Mutating a minibinder against a bacterial peroxiredoxin

The target was a bacterial peroxiredoxin with this sequence: MSTNEPITNESTPADLPKPVDDGAADHLTGVAVPHLTLPSTSGDAVELAAVRGTWVLFVYPSTGVPGQELPEGWDDVPGARGCTPEACGFRDNFEALQSTGIAAVYGLSMQSTDVQTEAAERLQLPYPLLSDSTLDLAGSLGLPTFVLHGITYYRRLTLIIGHGVIEHVFYPVFPTATHASDVTTWLHAR

The starting minibinder had this sequence: NEIEEIEAEIARLRERRRELERRASQAGGPEYERLRRQMRAVFRRKQRLYQALFRLRGRRRAQ

In silico complex, binder last:
Amino acid sequence: MSTNEPITNESTPADLPKPVDDGAADHLTGVAVPHLTLPSTSGDAVELAAVRGTWVLFVYPSTGVPGQELPEGWDDVPGARGCTPEACGFRDNFEALQSTGIAAVYGLSMQSTDVQTEAAERLQLPYPLLSDSTLDLAGSLGLPTFVLHGITYYRRLTLIIGHGVIEHVFYPVFPTATHASDVTTWLHAR
Amino acid sequence: NEIEEIEAEIARLRERRRELERRASQAGGPEYERLRRQMRAVFRRKQRLYQALFRLRGRRRAQ
């Protein structure tokens, strides 16, 4: 192990590989959100197809866990770093997002609700994180993923969903620290 | 009104979190674990209240 850095989501090293648009999300606009109910950090389960109005789902690979090293090779996967800056961005833009008239913001990853609750509490996120540990959303929508050391992670993307249908997709997402502001700007302009 | 009531409850929960945090910094063993569980419950309640505000404010702007 050449480095043993603590995980910090407030900065991204300048030489991380930039994700490129590989077309993996081109099919998503116009697709209906599946009937999936997922556990959340609020303690309430969320039925995705029942969320009313326009809402935001940001999908992320995995937050770091305090006291644990990042998996070997993480920094070589384009877009894998940056979960905390992204989550903090949505926290910091939460009121601005509300002013756009959307009904909800959720984050989603394959991590368990227990892991997500630790991160959400530490970061004081005002919105829930949703756990999809069996990758049911990926199976239903064909969402892009990657495999590292035998574990499948979501690639980072954000869905704008209205009336049960995906209306817009942000993919790839980069840089993660400004992403929530970009989503907010897009929602104001729509 | 309902928005003001939710905002006031969020403020009370912030103060309760600060109190629990102070006590947890002075505790160990089972008492620390009990205080941590209470802090998590406060966090979950705050998260649900923020969701409620988000929906209520969004409804008013959609009119």

All structures and binding outcomes described here were predicted by computation, not measured.

The first round made p.Arg61Lys near the end of the binder's second helix, where arginine rested against the target's Ser99. Predicted binding was essentially unchanged, so the starting design remained the current lead. Lysine still touched Ser99 and hydrogen bonded to its backbone, while the binder's Arg57 lost its packing against the target's Gln98. One long, positive side chain apparently served as well as another here.

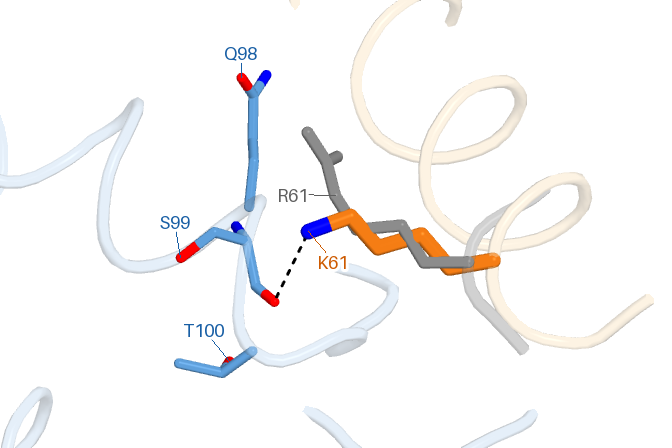
The p.Arg61Lys mutation, with the old side chain in gray, the new one in orange, and target residues Gln98, Ser99 and Thr100 in blue. Only one of the repeated predictions is pictured each time, with dashes for its possible hydrogen bonds; the text goes by what most predictions agree on, which may be fewer bonds.

Round two combined p.Arg44Tyr and p.Gln47Tyr in the middle of the second helix. Arg44 had leaned on the target's Ser42, and Gln47 had hydrogen bonded to the target's Thr41 and to the backbone of Ser42, Leu125 and Tyr127. The design ranked far lower. It could not be placed reliably on the target, leaving no new contacts to interpret. A glutamine amide both donates and accepts hydrogen bonds, and a bulky ring probably could not reproduce that network, though either tyrosine may have contributed.

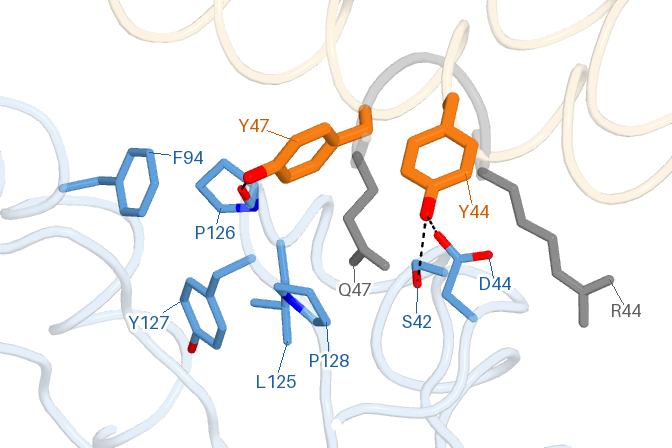
The p.Arg44Tyr and p.Gln47Tyr mutations, with target residues including Ser42, Leu125 and Tyr127.

Next came p.Arg36Tyr, earlier in the same helix, at an arginine that formed a salt bridge with the target's Glu121. The predicted loss was large. Tyrosine only grazed Glu121, and a new salt bridge between the binder's Arg40 and the target's Asp114 did not compensate. A neutral ring was probably a poor substitute for a flexible positive side chain beside this glutamate.

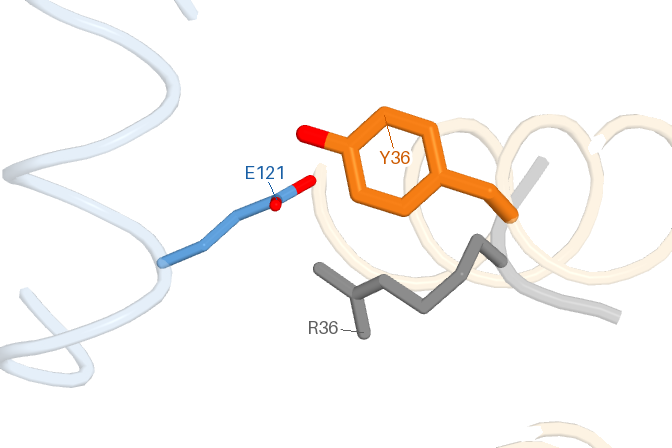
The p.Arg36Tyr mutation beside the target's Glu121.

In round four, p.Arg17His changed a first-helix residue that brushed the target's Gln124, and p.Arg57His changed a second-helix residue lying against the target's Gln98. Predicted affinity was lower. His17 stayed at the fringe of Gln124, while His57 kept the Gln98 contact and added a hydrogen bond. These contacts did not explain the decline, although exchanging arginines for shorter, mostly neutral histidines may have reduced attraction to an acidic target.

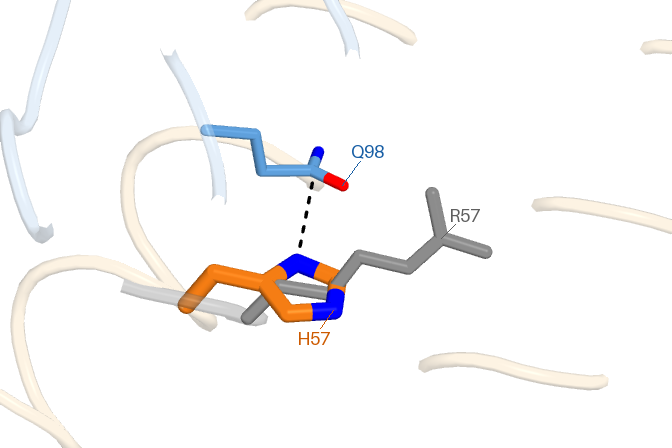
The p.Arg57His mutation next to the target's Gln98.

Round five paired p.Tyr50Ala with p.Arg57Glu. On the target, Tyr50 had touched Phe94 and Pro126, and Arg57 had touched Gln98. The result ranked about level with the current lead and was not kept. Ala50 reached only Pro126, Glu57 still met Gln98, and the binder's Arg61 gained a hydrogen bond to Gln98. The aromatic ring at position 50 seemed dispensable, though opposing effects of the two mutations could have cancelled.

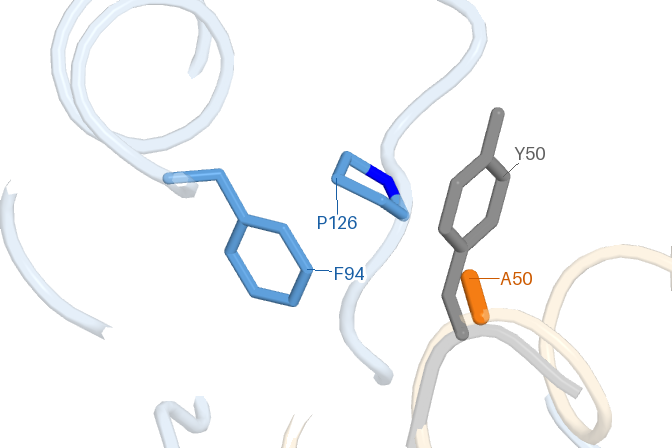
The p.Tyr50Ala mutation with the target's Phe94 and Pro126.

The sixth round introduced p.Gln47Arg and p.Arg61Ala, replacing the glutamine bonded to the target's loops around Ser42 and Tyr127 and the arginine beside its Ser99. Predicted binding was much weaker, and no dependable bound arrangement emerged. Arginine is longer than glutamine and its side chain cannot accept hydrogen bonds. Together with round two, this suggested that Gln47 was an anchor, although it was never mutated alone.

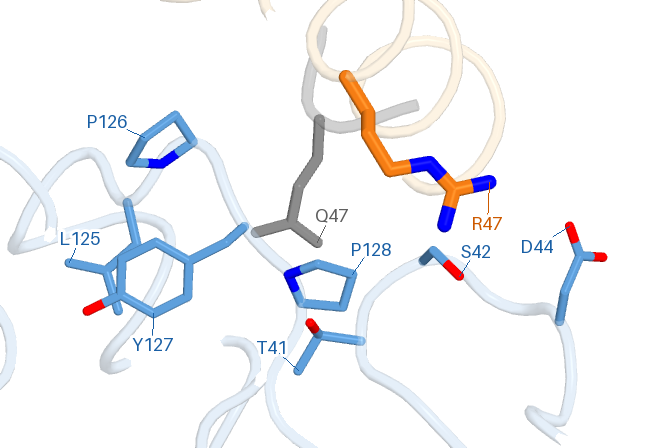
The p.Gln47Arg mutation among target residues including Thr41, Ser42, Leu125 and Tyr127.

Round seven tested p.Arg44Lys by itself, where arginine contacted the target's Ser42. The ranking hardly moved, and the current lead stayed. Lysine preserved that contact and hydrogen bonded to the target's Thr117 and the backbone of Thr41, while the binder's Arg48 settled against the target's Asp44. Surface hydrogen bonds compete with water, which may be why the additions brought no clear benefit.

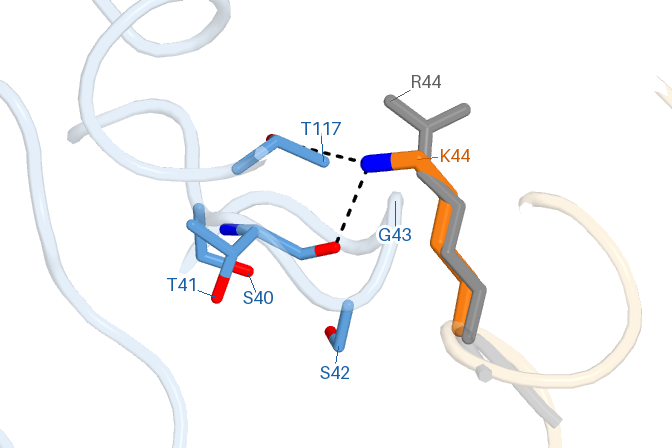
The p.Arg44Lys mutation, with target residues including Thr41, Ser42 and Thr117.

Round eight made p.Phe54Ala and p.Arg55Ile. Phe54 had occupied a largely hydrophobic target patch formed by Phe94, Leu97, Gln98, Ile102, Ala103, Ala104 and Val105, whereas Arg55 scarcely reached Ala103. Predicted affinity fell sharply. Ala54 retained only Gln98 and Ala103, and Ile55 remained peripheral. The binder's Tyr50 gained a backbone hydrogen bond with Gln98, but the vacated patch probably mattered more, since a methyl group covers far less surface than a phenyl ring.

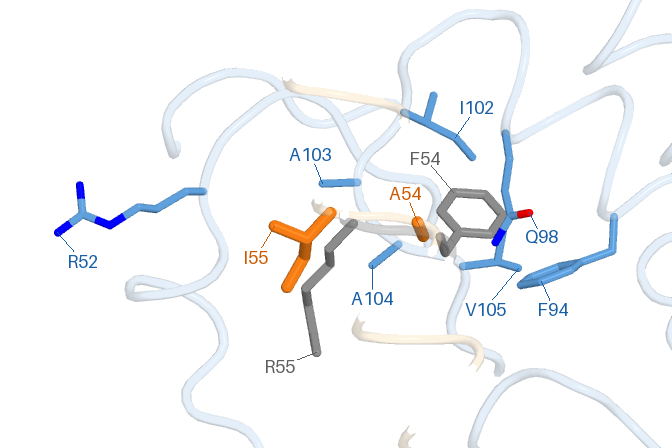
The p.Phe54Ala and p.Arg55Ile mutations, with target residues including Phe94, Gln98, Ala103 and Val105.

In round nine, p.Tyr50Gln replaced the ring that lay against the target's Phe94 and Pro126. This design ranked higher and became the current lead. Gln50 touched only Pro126, so added contacts did not account for the gain. A flexible polar side chain may have been easier to accommodate there, consistent with the earlier hint that the ring was unnecessary.

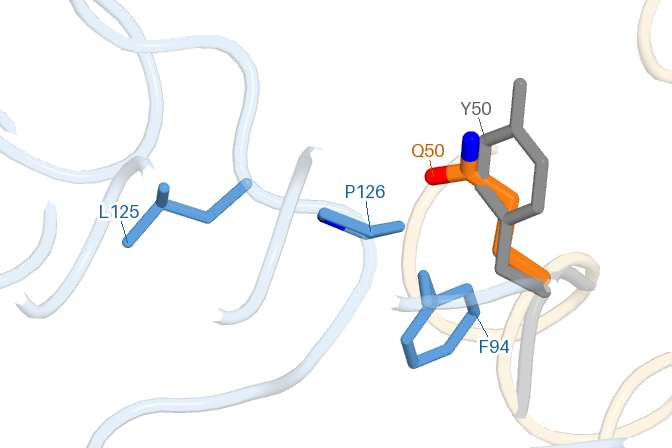
The p.Tyr50Gln mutation near the target's Phe94, Leu125 and Pro126.

With Gln50 carried forward, round ten added p.Met39Leu and p.Phe43Ala. Met39 had only skimmed the target's Glu121, while Phe43 had covered Ala120, Glu121 and Gln124. A large predicted loss followed. Leu39 stayed marginal, Ala43 kept only Glu121, and the binder's Arg40 lost its salt bridge to that residue. New links from the binder's Arg17 and Arg48 to the target's Gln124 and Asp44, respectively, did not make up for it. Removing the broad ring from this target helix was the likelier cause, though the mutations were not separated.

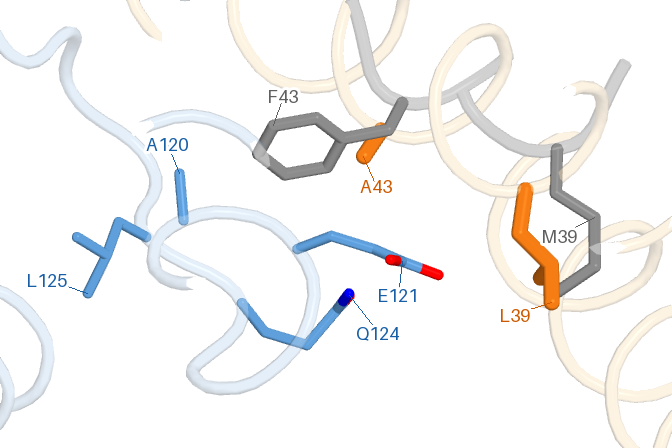
The p.Met39Leu and p.Phe43Ala mutations facing the target's Ala120, Glu121, Gln124 and Leu125.

Round eleven made p.Arg48His, at an arginine that pressed on the target's Ser42 and hydrogen bonded to its backbone. Predicted binding was weaker. Histidine exchanged those contacts for a hydrogen bond to the target's Asp44. Arginine's reach and positive charge probably suited this acidic loop better.

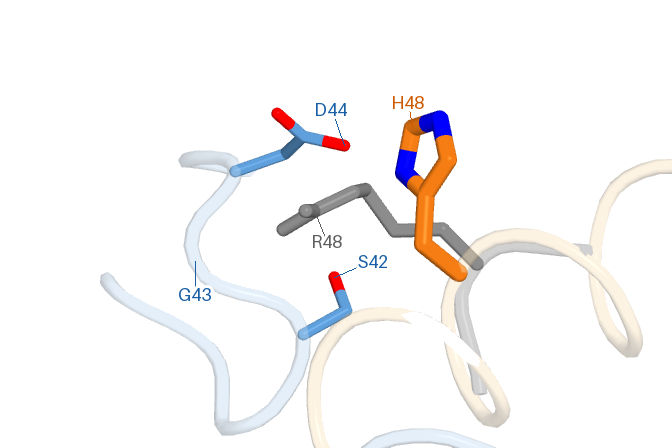
The p.Arg48His mutation beside the target's Ser42, Gly43 and Asp44.

The twelfth round, p.Lys46Glu, reversed the charge of a residue that hydrogen bonded to the target's Gln124. It ranked lower than the current lead. Glu46 found no lasting partner, and the salt bridge from the binder's Arg40 to the target's Glu121 disappeared. A negative charge may have been unwelcome so near that part of the target.

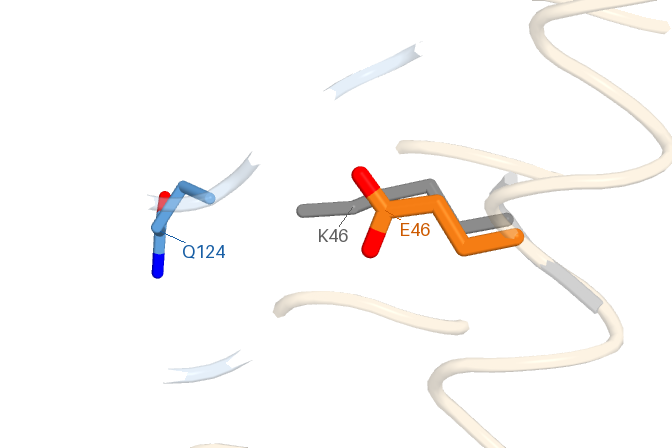
The p.Lys46Glu mutation with the target's Gln124.

Round thirteen brought p.Arg48His and p.Arg57His together. In the current lead, Arg48 held the target's Ser42, and Arg57 met the target's Gln98 through packing and a backbone hydrogen bond. Predicted affinity was far lower. His48 again switched to the target's Asp44, and His57 touched Gln98 without the hydrogen bond. Because the loss exceeded that of p.Arg48His alone, His57 appeared to carry its own cost, as round four had hinted.

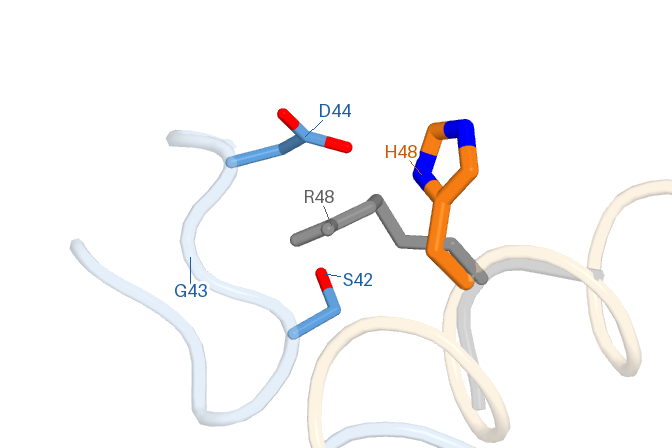
The p.Arg48His mutation of this pair, with the target's Ser42, Gly43 and Asp44.

In round fourteen, p.Arg61Leu replaced an arginine that now both touched the target's Ser99 and hydrogen bonded to its backbone. Predicted binding held steady, and the mutation was not retained. Leucine kept the packing without the bond, suggesting that neither this bond nor the charge contributed much at the helix end.

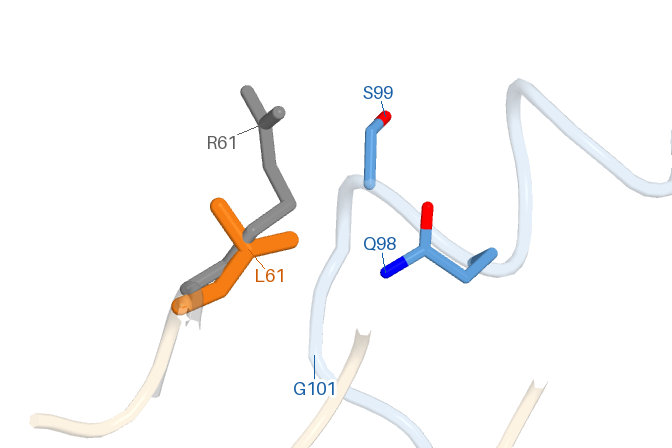
The p.Arg61Leu mutation near the target's Gln98, Ser99 and Gly101.

Round fifteen combined p.Arg36Ile and p.Arg57Ser. Arg36 made only glancing contact with the target's Glu121 in the current lead, while Arg57 packed and hydrogen bonded at the target's Gln98. The pair produced a large predicted loss. Ile36 had no persistent contact, and Ser57 still touched and hydrogen bonded to Gln98. Such modest contact changes explained little, but the removal of positive charge, particularly near Glu121, would fit round three.

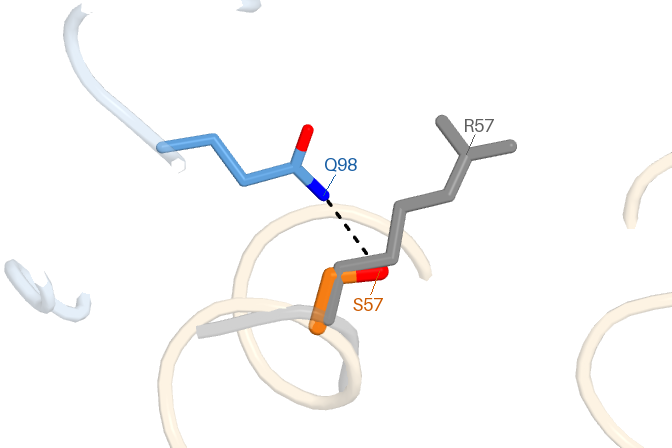
The p.Arg57Ser mutation next to the target's Gln98.

Round sixteen made p.Phe54Met and p.Gly58Ala. Phe54 sat in the target's hydrophobic patch around Phe94 and Val105, and Gly58, one helical turn along, barely reached its Gln98, Gly101 and Ile102. Predicted binding was stronger, and both mutations entered the current lead. Met54 contacted the same residues as the ring had, and Ala58 rested on the target's Ala103, although the binder's Arg57 lost its packing on Gln98. Flexible methionine may have fitted the patch more comfortably, while alanine adds a methyl group and favors a helix more than glycine does. Either or both could have supplied the gain.

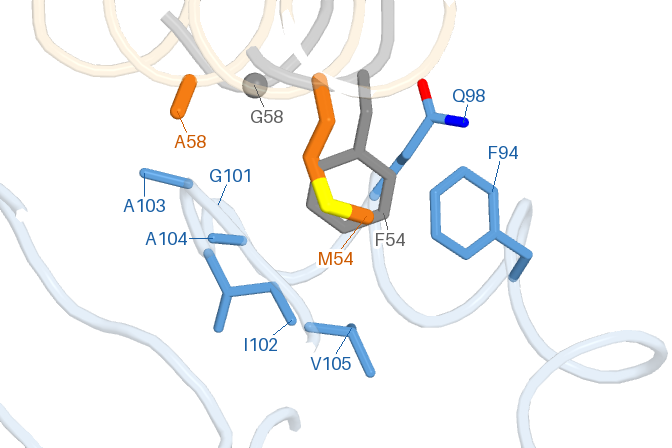
The p.Phe54Met and p.Gly58Ala mutations, with target residues including Phe94, Gln98, Ile102 and Ala103.

Round seventeen joined p.Arg44Lys to p.Gln51Met. Arg44 by then touched the target's Ser42 and hydrogen bonded to its Thr117 and Thr41 backbone, while Gln51 lay against the target's Pro128. The result was a predicted gain, and both mutations were kept. Lys44 reproduced arginine's contacts, whereas Met51 spread across the target's Phe94, Tyr106, Tyr127 and Pro128. The binder's Arg48 and Gln50 picked up the target's Asp44 and Phe94, respectively, and Met54 let go of the target's Leu97. Since p.Arg44Lys alone had been neutral in the starting design, methionine's fit against the aromatic rings was the likelier explanation.

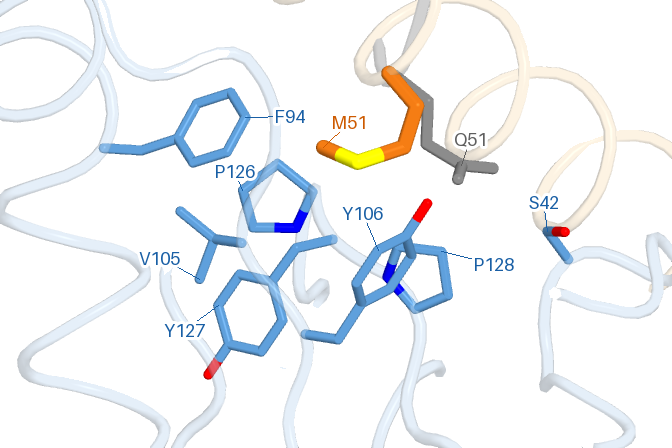
The p.Gln51Met mutation among target residues including Phe94, Tyr106, Tyr127 and Pro128.

The best design carried p.Arg44Lys, p.Tyr50Gln, p.Gln51Met, p.Phe54Met and p.Gly58Ala. It ranked far higher than the start, had a confidently predicted interface, and had this sequence: NEIEEIEAEIARLRERRRELERRASQAGGPEYERLRRQMRAVFKRKQRLQMALMRLRARRRAQ

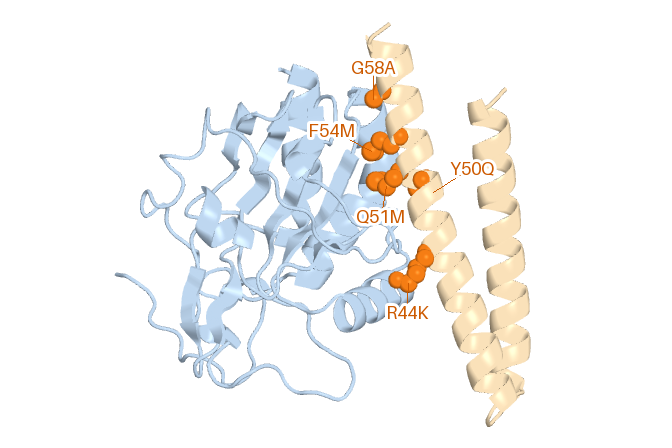
The whole final complex, with the target in pale blue, the binder in pale orange, and side chains that differ from the start as orange spheres.

Against this target, the predictions favored a binder whose second helix combined hydrophobic coverage with well-placed polar groups. Binder positions 43, 51 and 54 suited large nonpolar side chains: phenylalanine against the target's Ala120, Glu121 and Gln124, and methionines on the surface around its Phe94. Gln47 appeared to anchor the middle by hydrogen bonding to the target's loops. Glutamine was preferred to tyrosine at binder position 50, and Ala58 was favored in combination with Met54.

Around that core, the predictions favored long, positive binder side chains, namely Arg36, Lys46, Arg48 and, less certainly, Arg57. Position 44 accepted arginine or lysine, and position 61 also tolerated leucine. The changes to avoid, some seen only in paired mutations, were alanine at 43 or 54, bulky replacements for Gln47, uncharged residues at 36, glutamate at 46, and histidine at 48 or 57.